# Reading a nanobody interface on a DUF4364 protein

A lysine on one helix marks this site on the DUF4364 domain-containing protein from Eubacteriales. To one side lie hydrophobic side chains, and to the other an arginine and a glutamate. The binder is a 125-residue nanobody. Every structure and binding effect described here is computed, and none is measured.

Target sequence: MSEISIAESKIQILYLVDRAPGVSYHLLMEKCMESLYTDFFTFSRAYEELISGNLMDKSQSGAFAGDSVVGSTENLTLTDGGRAVLKDLMSSLSASLIQHLNETADTIIEEVSKNSGITASLELTEDNKYRVNLAYKGDGKPFSATLTVDDEETAMKLCKNWKECCTKASGELIKLITGS

Starting nanobody: QVQLVESGGGLVQTGGSLRLSCAASGRTSIIYAIGWFRQAPGKEREFVSSIEWNGGNTFYANSVKGRFTISRDNAKNTVYLQMNSLKAEDTAVYYCAADVFFAIEPEDEGEYLYWGQGTQVTVSS

Co-folded model of the target and the binder:
């Protein structure tokens, strides 16, 4: 059961996205539900109203950025309007709420740092196969792979699971090729 | 840090009138709208009326339309609810509330972040 209102959820979202620009929808939702006790319905309404009210933007999915790429899904930033509203609200927030929000934002930032440079995409090729592009730039040791698979289910599993497997996958490939 | 204080409640006979006031203090620059809600004993809190802080757009519940008028005095940071032709079913605790976002549904109490303590209105025959 949700213990917070839609208005309170909007505050949480604005604050967290300001602290962690580019956070993915799923990570934001997960942290709001786990750490701030927001139910999915309340979060979803607050999120949709912030987007439709032009206080928050979604960035393009799957595009390379020269400097950084965060996740393989939609990434969130505040608009100028959203930043202005949050700035006006800051003096109205209780110290305990601010502390909880900062703690939550710190976990988001830490998780984004671990996953920085992790990308996955798929595209349908002309011969009706799926080209899957996987990349990981963590710790300055880039790894990328392009795979062609016959079915969409396999392609989607590759993209979905890459984030969790990427650091192990490169090590296992090295072991395989070097004969260890 | 928006504080809201209601006043003007009391006992009135059917057909009479009352004017409620909602005085806002603190960081009132963040207020988008003020709404009035009411709660009768044993019932859920229900929307009465709202007014946008700037621009002056107003909304009314069907049960009070034509009888109640909401207004704002910018110089006093105060919102008024003029209640005319009062009926027994208007008996309730009346609350004002502040919306600090661009709420799409002003009648939904979940859109309001700050609430007053309420003022009792009793309509007797």
């Amino acid at each position: 059961m949700s213990e917070i209102s839609i208005a309170e959820s909007k505050i949480q979202i604005l604050y967290l996205v300001d602290r962690a620009p580019g956070v993915s929808y799923h990570l934001l939702m997960e942290k709001c539900m786990e750490s701030l006790y927001t139910d999915f319905f309340t979060f979803s309404r607050a999120y949709e109203e912030l987007i439709s009210g032009n206080l928050m933007d979604k960035s393009q999915s799957g595009a390379f950025a020269g400097d950084s790429v965060v996740g393989s899904t939609e990434n969130l930033t505040l608009t100028d309007g959203g930043r202005a509203v949050l700035k006006d609200l800051m003096s109205s927030l209780s110290a305990s709420l601010i502390q909880h929000l900062n703690e939550t934002a710190d976990t988001i930032i830490e998780e984004v740092s671990k996953n920085s440079g992790i990308t996955a995409s798929l595209e349908l090729t002309e011969d009706n196969k799926y080209r899957v592009n996987l990349a990981y730039k963590g710790d300055g040791k880039p790894f990328s792979a392009t795979l062609t698979v016959d079915d969409e289910e396999t392609a989607m599993k590759l993209c979905k699971n890459w984030k969790e497997c990427c650091t192990k996958a490169s090590g296992e490939l090295i072991k395989l090729i070097t004969g260890s | 840090q928006v504080q809201l204080v209601e006043s003007g409640g009391g006992l009135v006979q059917t057909g009479g009138s009352l004017r409620l006031s909602c005085a806002a203090s603190g960081r009132t620059s963040i207020i988008y709208a003020i709404g009035w809600f009411r709660q009768a004993p044993g019932k859920e809190r229900e929307f009465v009326s709202s007014i946008e802080w700037n621009g002056g757009n107003t909304f009314y519940a069907n049960s009070v339309k034509g009888r109640f008028t909401i207004s704002r005095d910018n110089a006093k940071n105060t919102v008024y609810l003029q209640m005319n032709s009062l009926k027994a079913e208007d008996t309730a605790v009346y609350y004002c509330a502040a919306d600090v976002f661009f709420a799409i549904e002003p009648e939904d109490e979940g859109e309001y972040l700050y609430w007053g303590q309420g003022t009792q209105v009793t309509v007797s025959s």

Numbering runs sequentially along each chain, without an antibody scheme. All mutations are in the binder. Each mutant is built on the reference, the best design so far, and its mutations are kept only if it is predicted to do better.

## The binder's CDR3 near target Ala7

What is the predicted impact of p.Gly110Asn with p.Leu113Ile on binding strength?

Result: Predicted binding strength decreases. In the reference, Gly110 forms backbone hydrogen bonds with target Ile6 and Ala7, while Leu113 rests on Ala7 and Ile11. The mutant has no reliable pose. A new side chain may crowd the close backbone approach, but either mutation could be responsible.

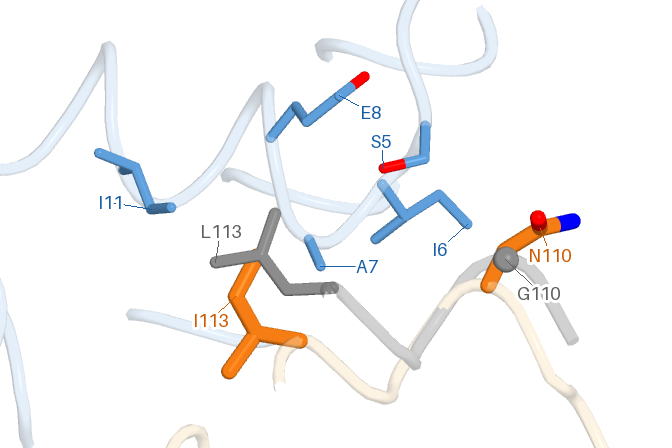
Close-up of p.Gly110Asn and p.Leu113Ile near target Ile6, Ala7 and Ile11, with old side chains gray, new ones orange and target residues blue. Only one of the repeated predictions is pictured each time, with dashes for its possible hydrogen bonds; a bond that most other predictions lack is treated as absent in the text.

Would p.Val100Ile with p.Leu113His likely compromise the binder's hold?

Result: Yes, the modelled hold weakens, and the binder's placement becomes uncertain. Val100 only grazes target Val85 and Leu89. Polar histidine may suit Ala7 and Ile11 less well than leucine does, although its effect is not isolated.

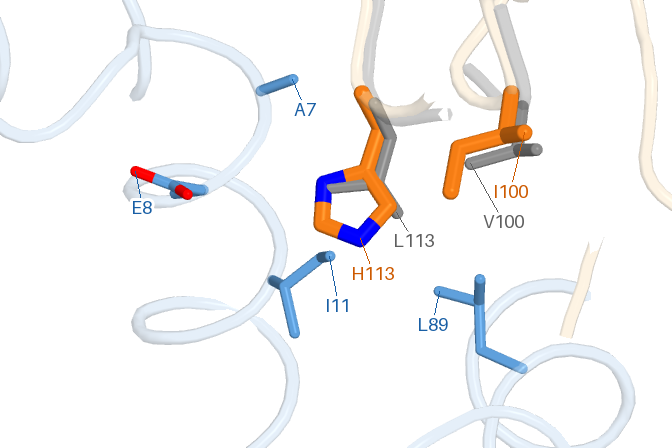
p.Leu113His and p.Val100Ile near target Ala7, Ile11 and Leu89.

## The patch around target Leu89

Does p.Ile30Leu make a better binder?

Result: No, it is predicted to be much the same. This CDR1 position lies against target Asp88 and Leu89 with either side chain, so the exact branching seems unimportant.

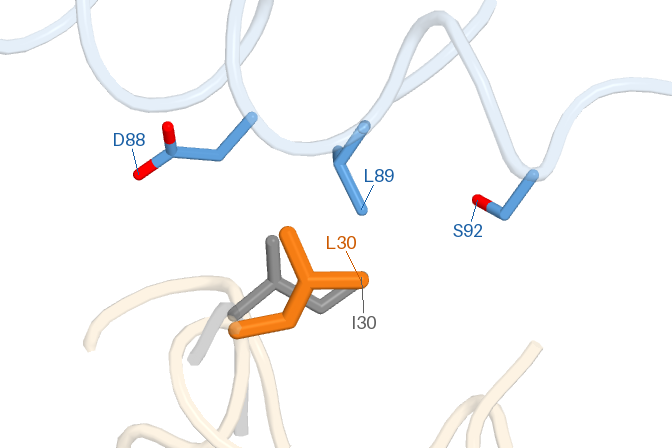
p.Ile30Leu beside target Asp88, Leu89 and Ser92.

Could p.Ile30Phe with p.Tyr114Asn cost the binder some grip?

Result: No, the computed grip stays about as before. Phe30 keeps target Asp88 and trades Leu89 for Ala84 and Val85, suggesting room for different hydrophobic shapes. Asn114 gives up tyrosine's faint contact with target Ser92, and the binder's framework Gln1 also stops packing there.

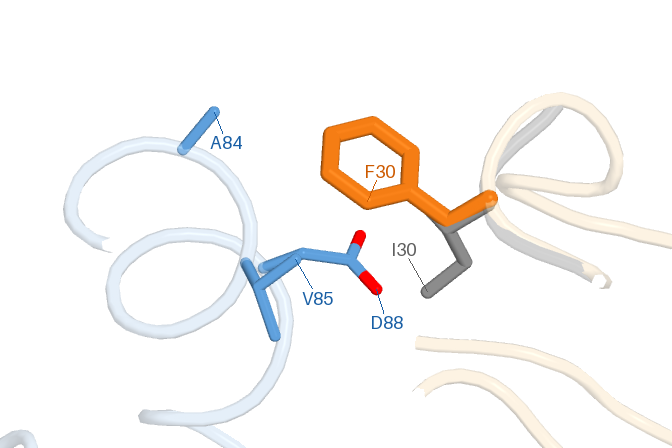
p.Ile30Phe beside target Ala84, Val85 and Asp88, with the old binder overlaid on the new pose.

How does p.Leu113Phe affect predicted binding strength?

Result: It is essentially unaffected. The ring keeps target Ile11, leaves Ala7 and reaches Leu89 and Ser92, while binder Gln1 loses its packing on Ser92. Gains and losses appear to cancel.

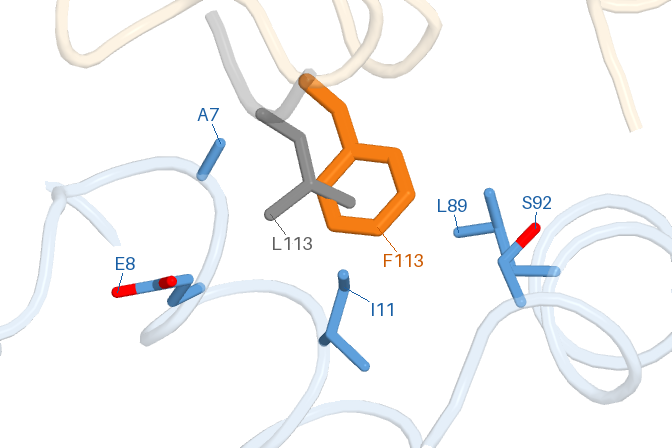
p.Leu113Phe among target Ala7, Ile11, Leu89 and Ser92.

## CDR3 along the target's Lys10 helix

Would p.Phe101Gln with p.Tyr112Trp likely compromise the hold?

Result: Unlikely; the predicted hold barely changes. Phe101 covers target Ala7, Lys10, Ile11, Leu14, Val85 and Leu89, whereas Gln101 only brushes Leu55 and Val85. Position 112 skims Ala7 with either ring. The binder's neighbouring Phe102 may compensate: it now packs against Ala7 and Lys10, and its backbone hydrogen-bonds to Lys10.

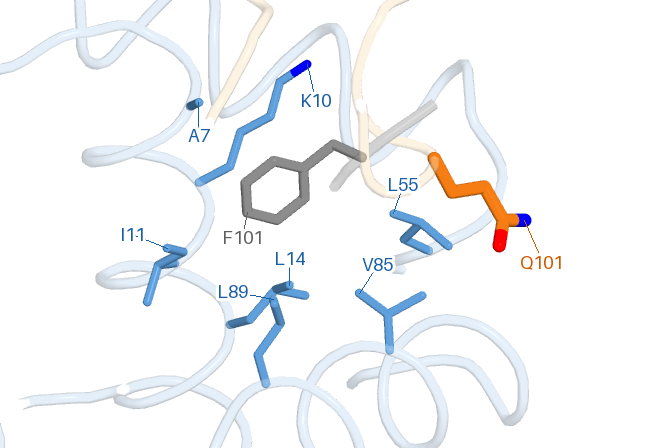
p.Phe101Gln among target Lys10, Ile11, Leu14, Leu55 and Val85.

Does p.Ile104Val with p.Tyr112Arg make a better binder?

Result: No, a worse one is predicted, without a dependable pose. Ile104 lightly touches target Glu49 and Ser52, and Tyr112 lightly touches Ala7. Such slight contacts do not explain the decline.

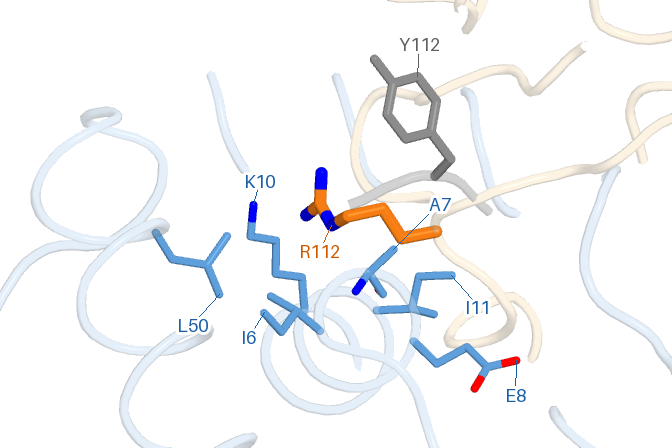
p.Tyr112Arg near target Ile6, Ala7 and Lys10, with the mutant overlaid on the reference pose.

Could p.Gly110Thr cost the binder some grip?

Result: Yes, the modelled grip loosens and no convincing pose remains. Here the replacement of glycine stands alone. Threonine branches close to the backbone and may hinder the approach that lets Gly110 hydrogen-bond with target Ile6 and Ala7.

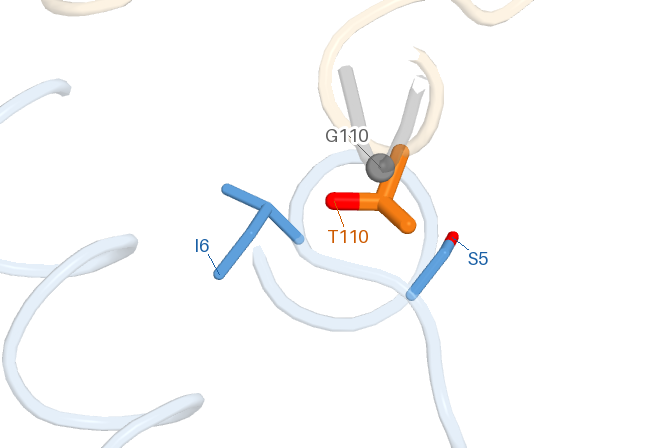
p.Gly110Thr beside target Ser5 and Ile6.

What is the predicted impact of p.Phe101Leu with p.Gly110Glu?

Result: Predicted binding strength is about unchanged. Leu101 packs only on target Ala7 and Lys10, adding a backbone hydrogen bond to Lys10. Glu110 leans on Ile6 in place of glycine's backbone bonds.

Other contacts shift too. Binder Glu105 loses its salt bridge to target Arg45 and Leu113 leaves Ile11, while Ile30 gains Ala84 and the Gln1 backbone bonds to Asp88. Position 110 can therefore take a side chain, perhaps only when the interface rearranges.

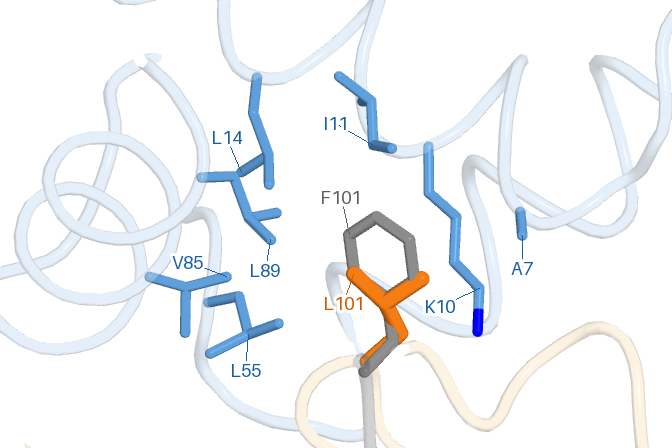
p.Phe101Leu among target Ala7, Lys10, Ile11 and Leu14.

Would p.Gly110Leu with p.Leu113Phe likely compromise the hold?

Result: Yes, a weaker hold is expected, and the pose is unresolved. Because p.Leu113Phe alone is neutral, suspicion falls on Leu110, which may disturb the backbone pairing with target Ile6 and Ala7. The starting design remains the reference.

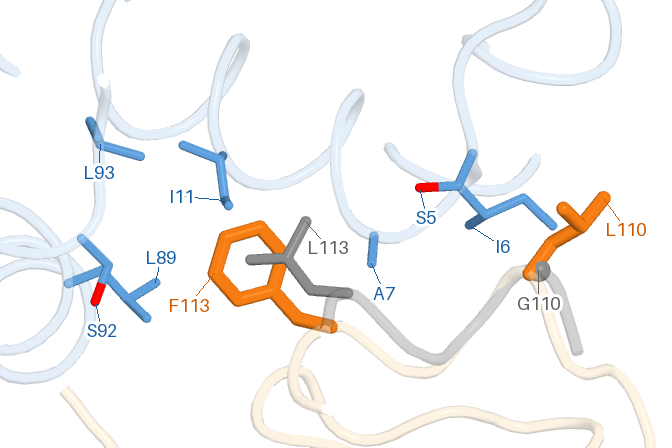
p.Gly110Leu and p.Leu113Phe near target Ile6, Ala7, Ile11 and Leu89.

## Around target Arg45 and Glu49

Does p.Ile104Lys make a better binder?

Result: Yes, it is predicted to, and this mutant becomes the reference. Isoleucine only grazes target Glu49 and Ser52, but lysine packs against Glu49. Its length and positive charge plausibly suit that acidic neighbour, though no salt bridge is modelled. Binder Leu113 also gains target Leu89, while Gly110 loses its bond to Ile6.

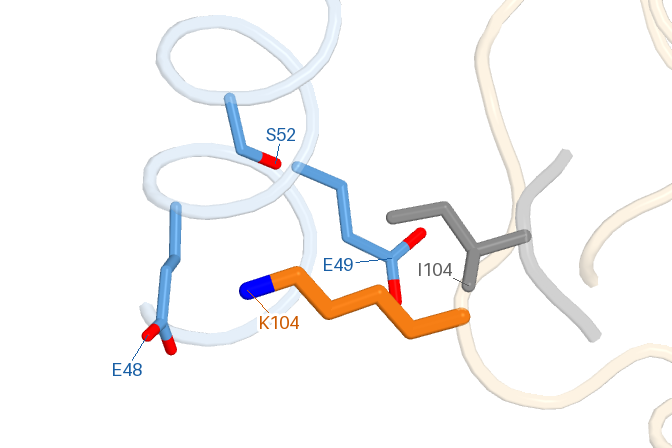
p.Ile104Lys beside target Glu48, Glu49 and Ser52.

Could p.Glu111Gln cost the binder some grip?

Result: Yes, the predicted grip loosens greatly, leaving no trustworthy pose. Glu111 packs on target Ile6 and forms salt bridges with Lys10 and Arg45, despite sitting near the like-charged Glu49. Neutral glutamine cannot make those bridges, which this reference appears to need.

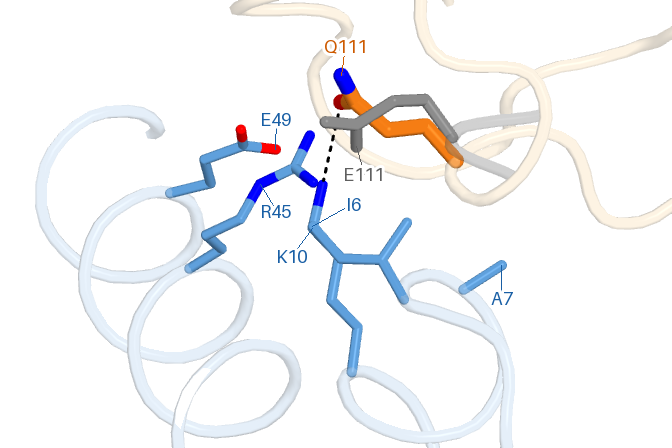
p.Glu111Gln among target Ile6, Lys10, Arg45 and Glu49.

How do p.Glu52Arg and p.Glu111Gln together affect predicted binding strength?

Result: It decreases sharply, again with no settled pose. The binder's Glu52, in CDR2, has no stable target contact, and reversing its charge does not offset the change at 111.

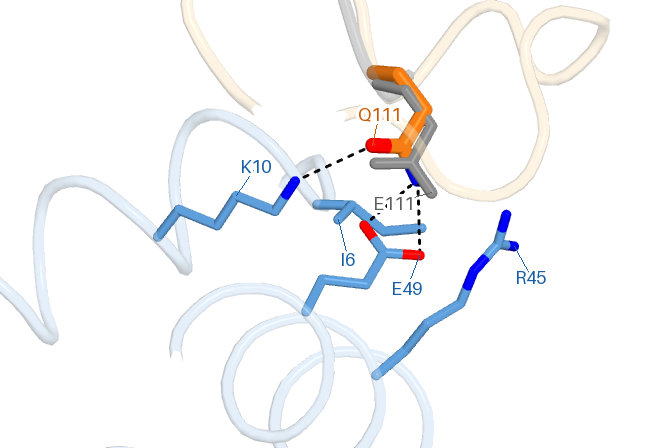
p.Glu111Gln with target Ile6, Lys10, Arg45 and Glu49.

Would p.Asn57Ser with p.Glu111Gln likely compromise the hold?

Result: Yes, severely, in the prediction. Asn57 is another CDR2 residue without a lasting target contact. With serine there and the salt bridges from 111 removed, the binder still cannot be placed reliably.

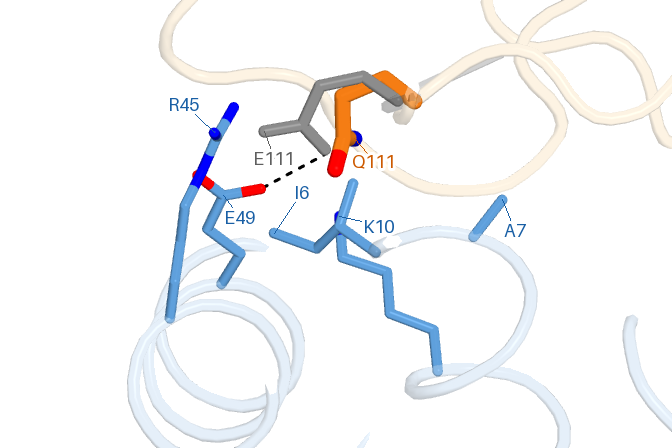
p.Glu111Gln near target Ala7, Lys10, Arg45 and Glu49.

Does p.Arg27His with p.Glu111Lys make a better binder?

Result: No, the prediction is far worse and the pose uncertain. In the reference, CDR1's Arg27 packs on target Asp88 and forms a salt bridge that mostly neutral histidine is unlikely to keep. Lys111 brings positive charge toward target Lys10 and Arg45. Both changes could hurt.

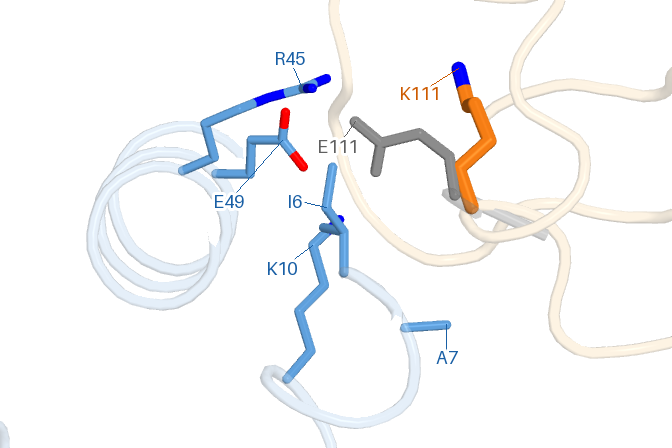
p.Glu111Lys among target Ile6, Lys10, Arg45 and Glu49.

## Across the binder's three CDRs

Could p.Ile34Met cost the binder some grip?

Result: No, the computed grip stays much as before. Neither side chain at this CDR1 position engages the target. Binder Leu113 shifts from target Leu89 to Ala7 with no evident consequence.

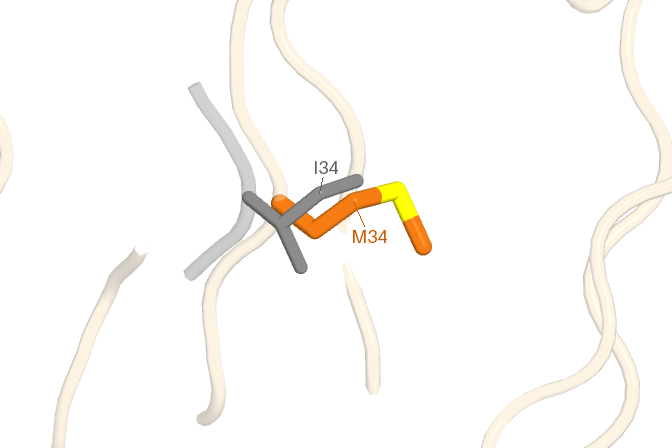
p.Ile34Met, with no target residue close enough to draw.

What is the predicted impact of p.Asn54Ser?

Result: Predicted binding strength is practically unaffected. This exchange of small polar residues in CDR2 makes no steady target contact before or after. The reference still carries only p.Ile104Lys.

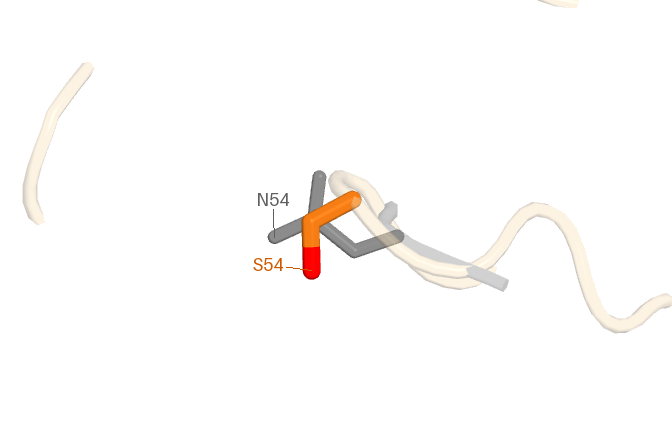
p.Asn54Ser, with no target residue near enough to show.

Would p.Asp99Ser with p.Glu111Gln likely compromise the hold?

Result: Unlikely; the hold is predicted to tighten greatly, and this mutant becomes the reference. Gln111 stays on target Ile6 and hydrogen-bonds to Lys10 and Glu49, replacing the salt bridges and removing the repulsion from Glu49. Binder Phe101 gains target Leu50, the Gly110 backbone bonds to Ser5, and Leu113 returns to Ala7, while Leu113 and Tyr114 leave Leu89.

Since p.Glu111Gln alone fares so badly, Ser99 makes the difference, yet neither it nor Asp99 steadily contacts the target. It may alter the shape or charge balance of CDR3. Its effect without Gln111 is untested.

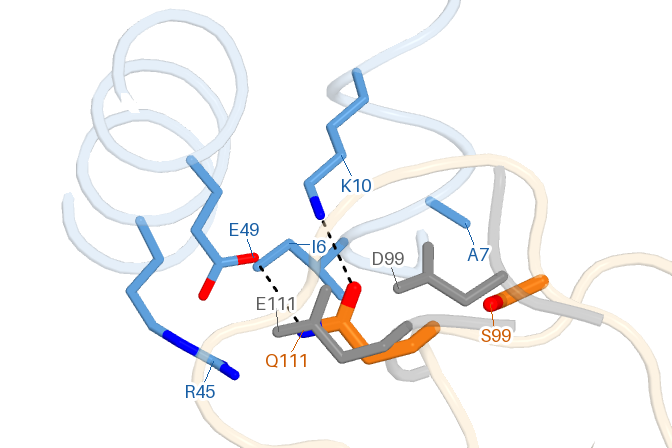
p.Glu111Gln and p.Asp99Ser, with target Ile6, Lys10, Arg45 and Glu49.

## The interface as a whole

The best design carries p.Asp99Ser, p.Ile104Lys and p.Glu111Gln. It is predicted to bind far better than the start, with a confidently modelled interface.

Final nanobody: QVQLVESGGGLVQTGGSLRLSCAASGRTSIIYAIGWFRQAPGKEREFVSSIEWNGGNTFYANSVKGRFTISRDNAKNTVYLQMNSLKAEDTAVYYCAASVFFAKEPEDEGQYLYWGQGTQVTVSS

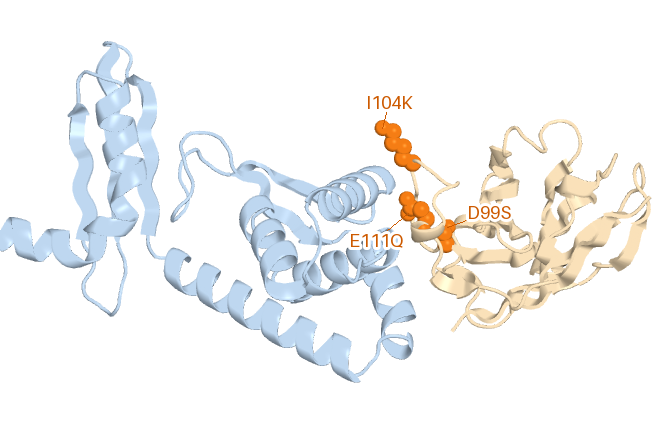
The final complex, with the target pale blue, the binder pale orange and the side chains that differ from the start as orange spheres.

The predictions favor an interface carried mainly by CDR3. Hydrophobic residues cover the nonpolar side of the site: Phe101 spans target Ala7, Lys10, Ile11, Leu14, Leu50, Leu55 and Leu89, with Leu113 on Ala7 and Ile11 and Val100 on Leu89. Phe102 lies against Glu49, Ser52 and Gly53. Some variation is tolerated, including phenylalanine at 113 and, in paired mutants, leucine or glutamine at 101.

On the charged side, they favor acidic Glu105 and Asp108 facing target Arg45, a long basic Lys104 against Glu49, and an amide at 111 linking Lys10 and Glu49, provided Ser99 accompanies it. In CDR1, Arg27 pairs with target Asp88, beside a hydrophobic residue at 30. Glycine is the safest choice at 110, where the backbone meets target Ser5 and Ala7.

The predictions argue against removing the negative charge at 111 while Asp99 remains, and against most side chains tried at 110. Conservative changes at 34 and 54 offer little, but Ser99 shows that a position without target contact can still matter.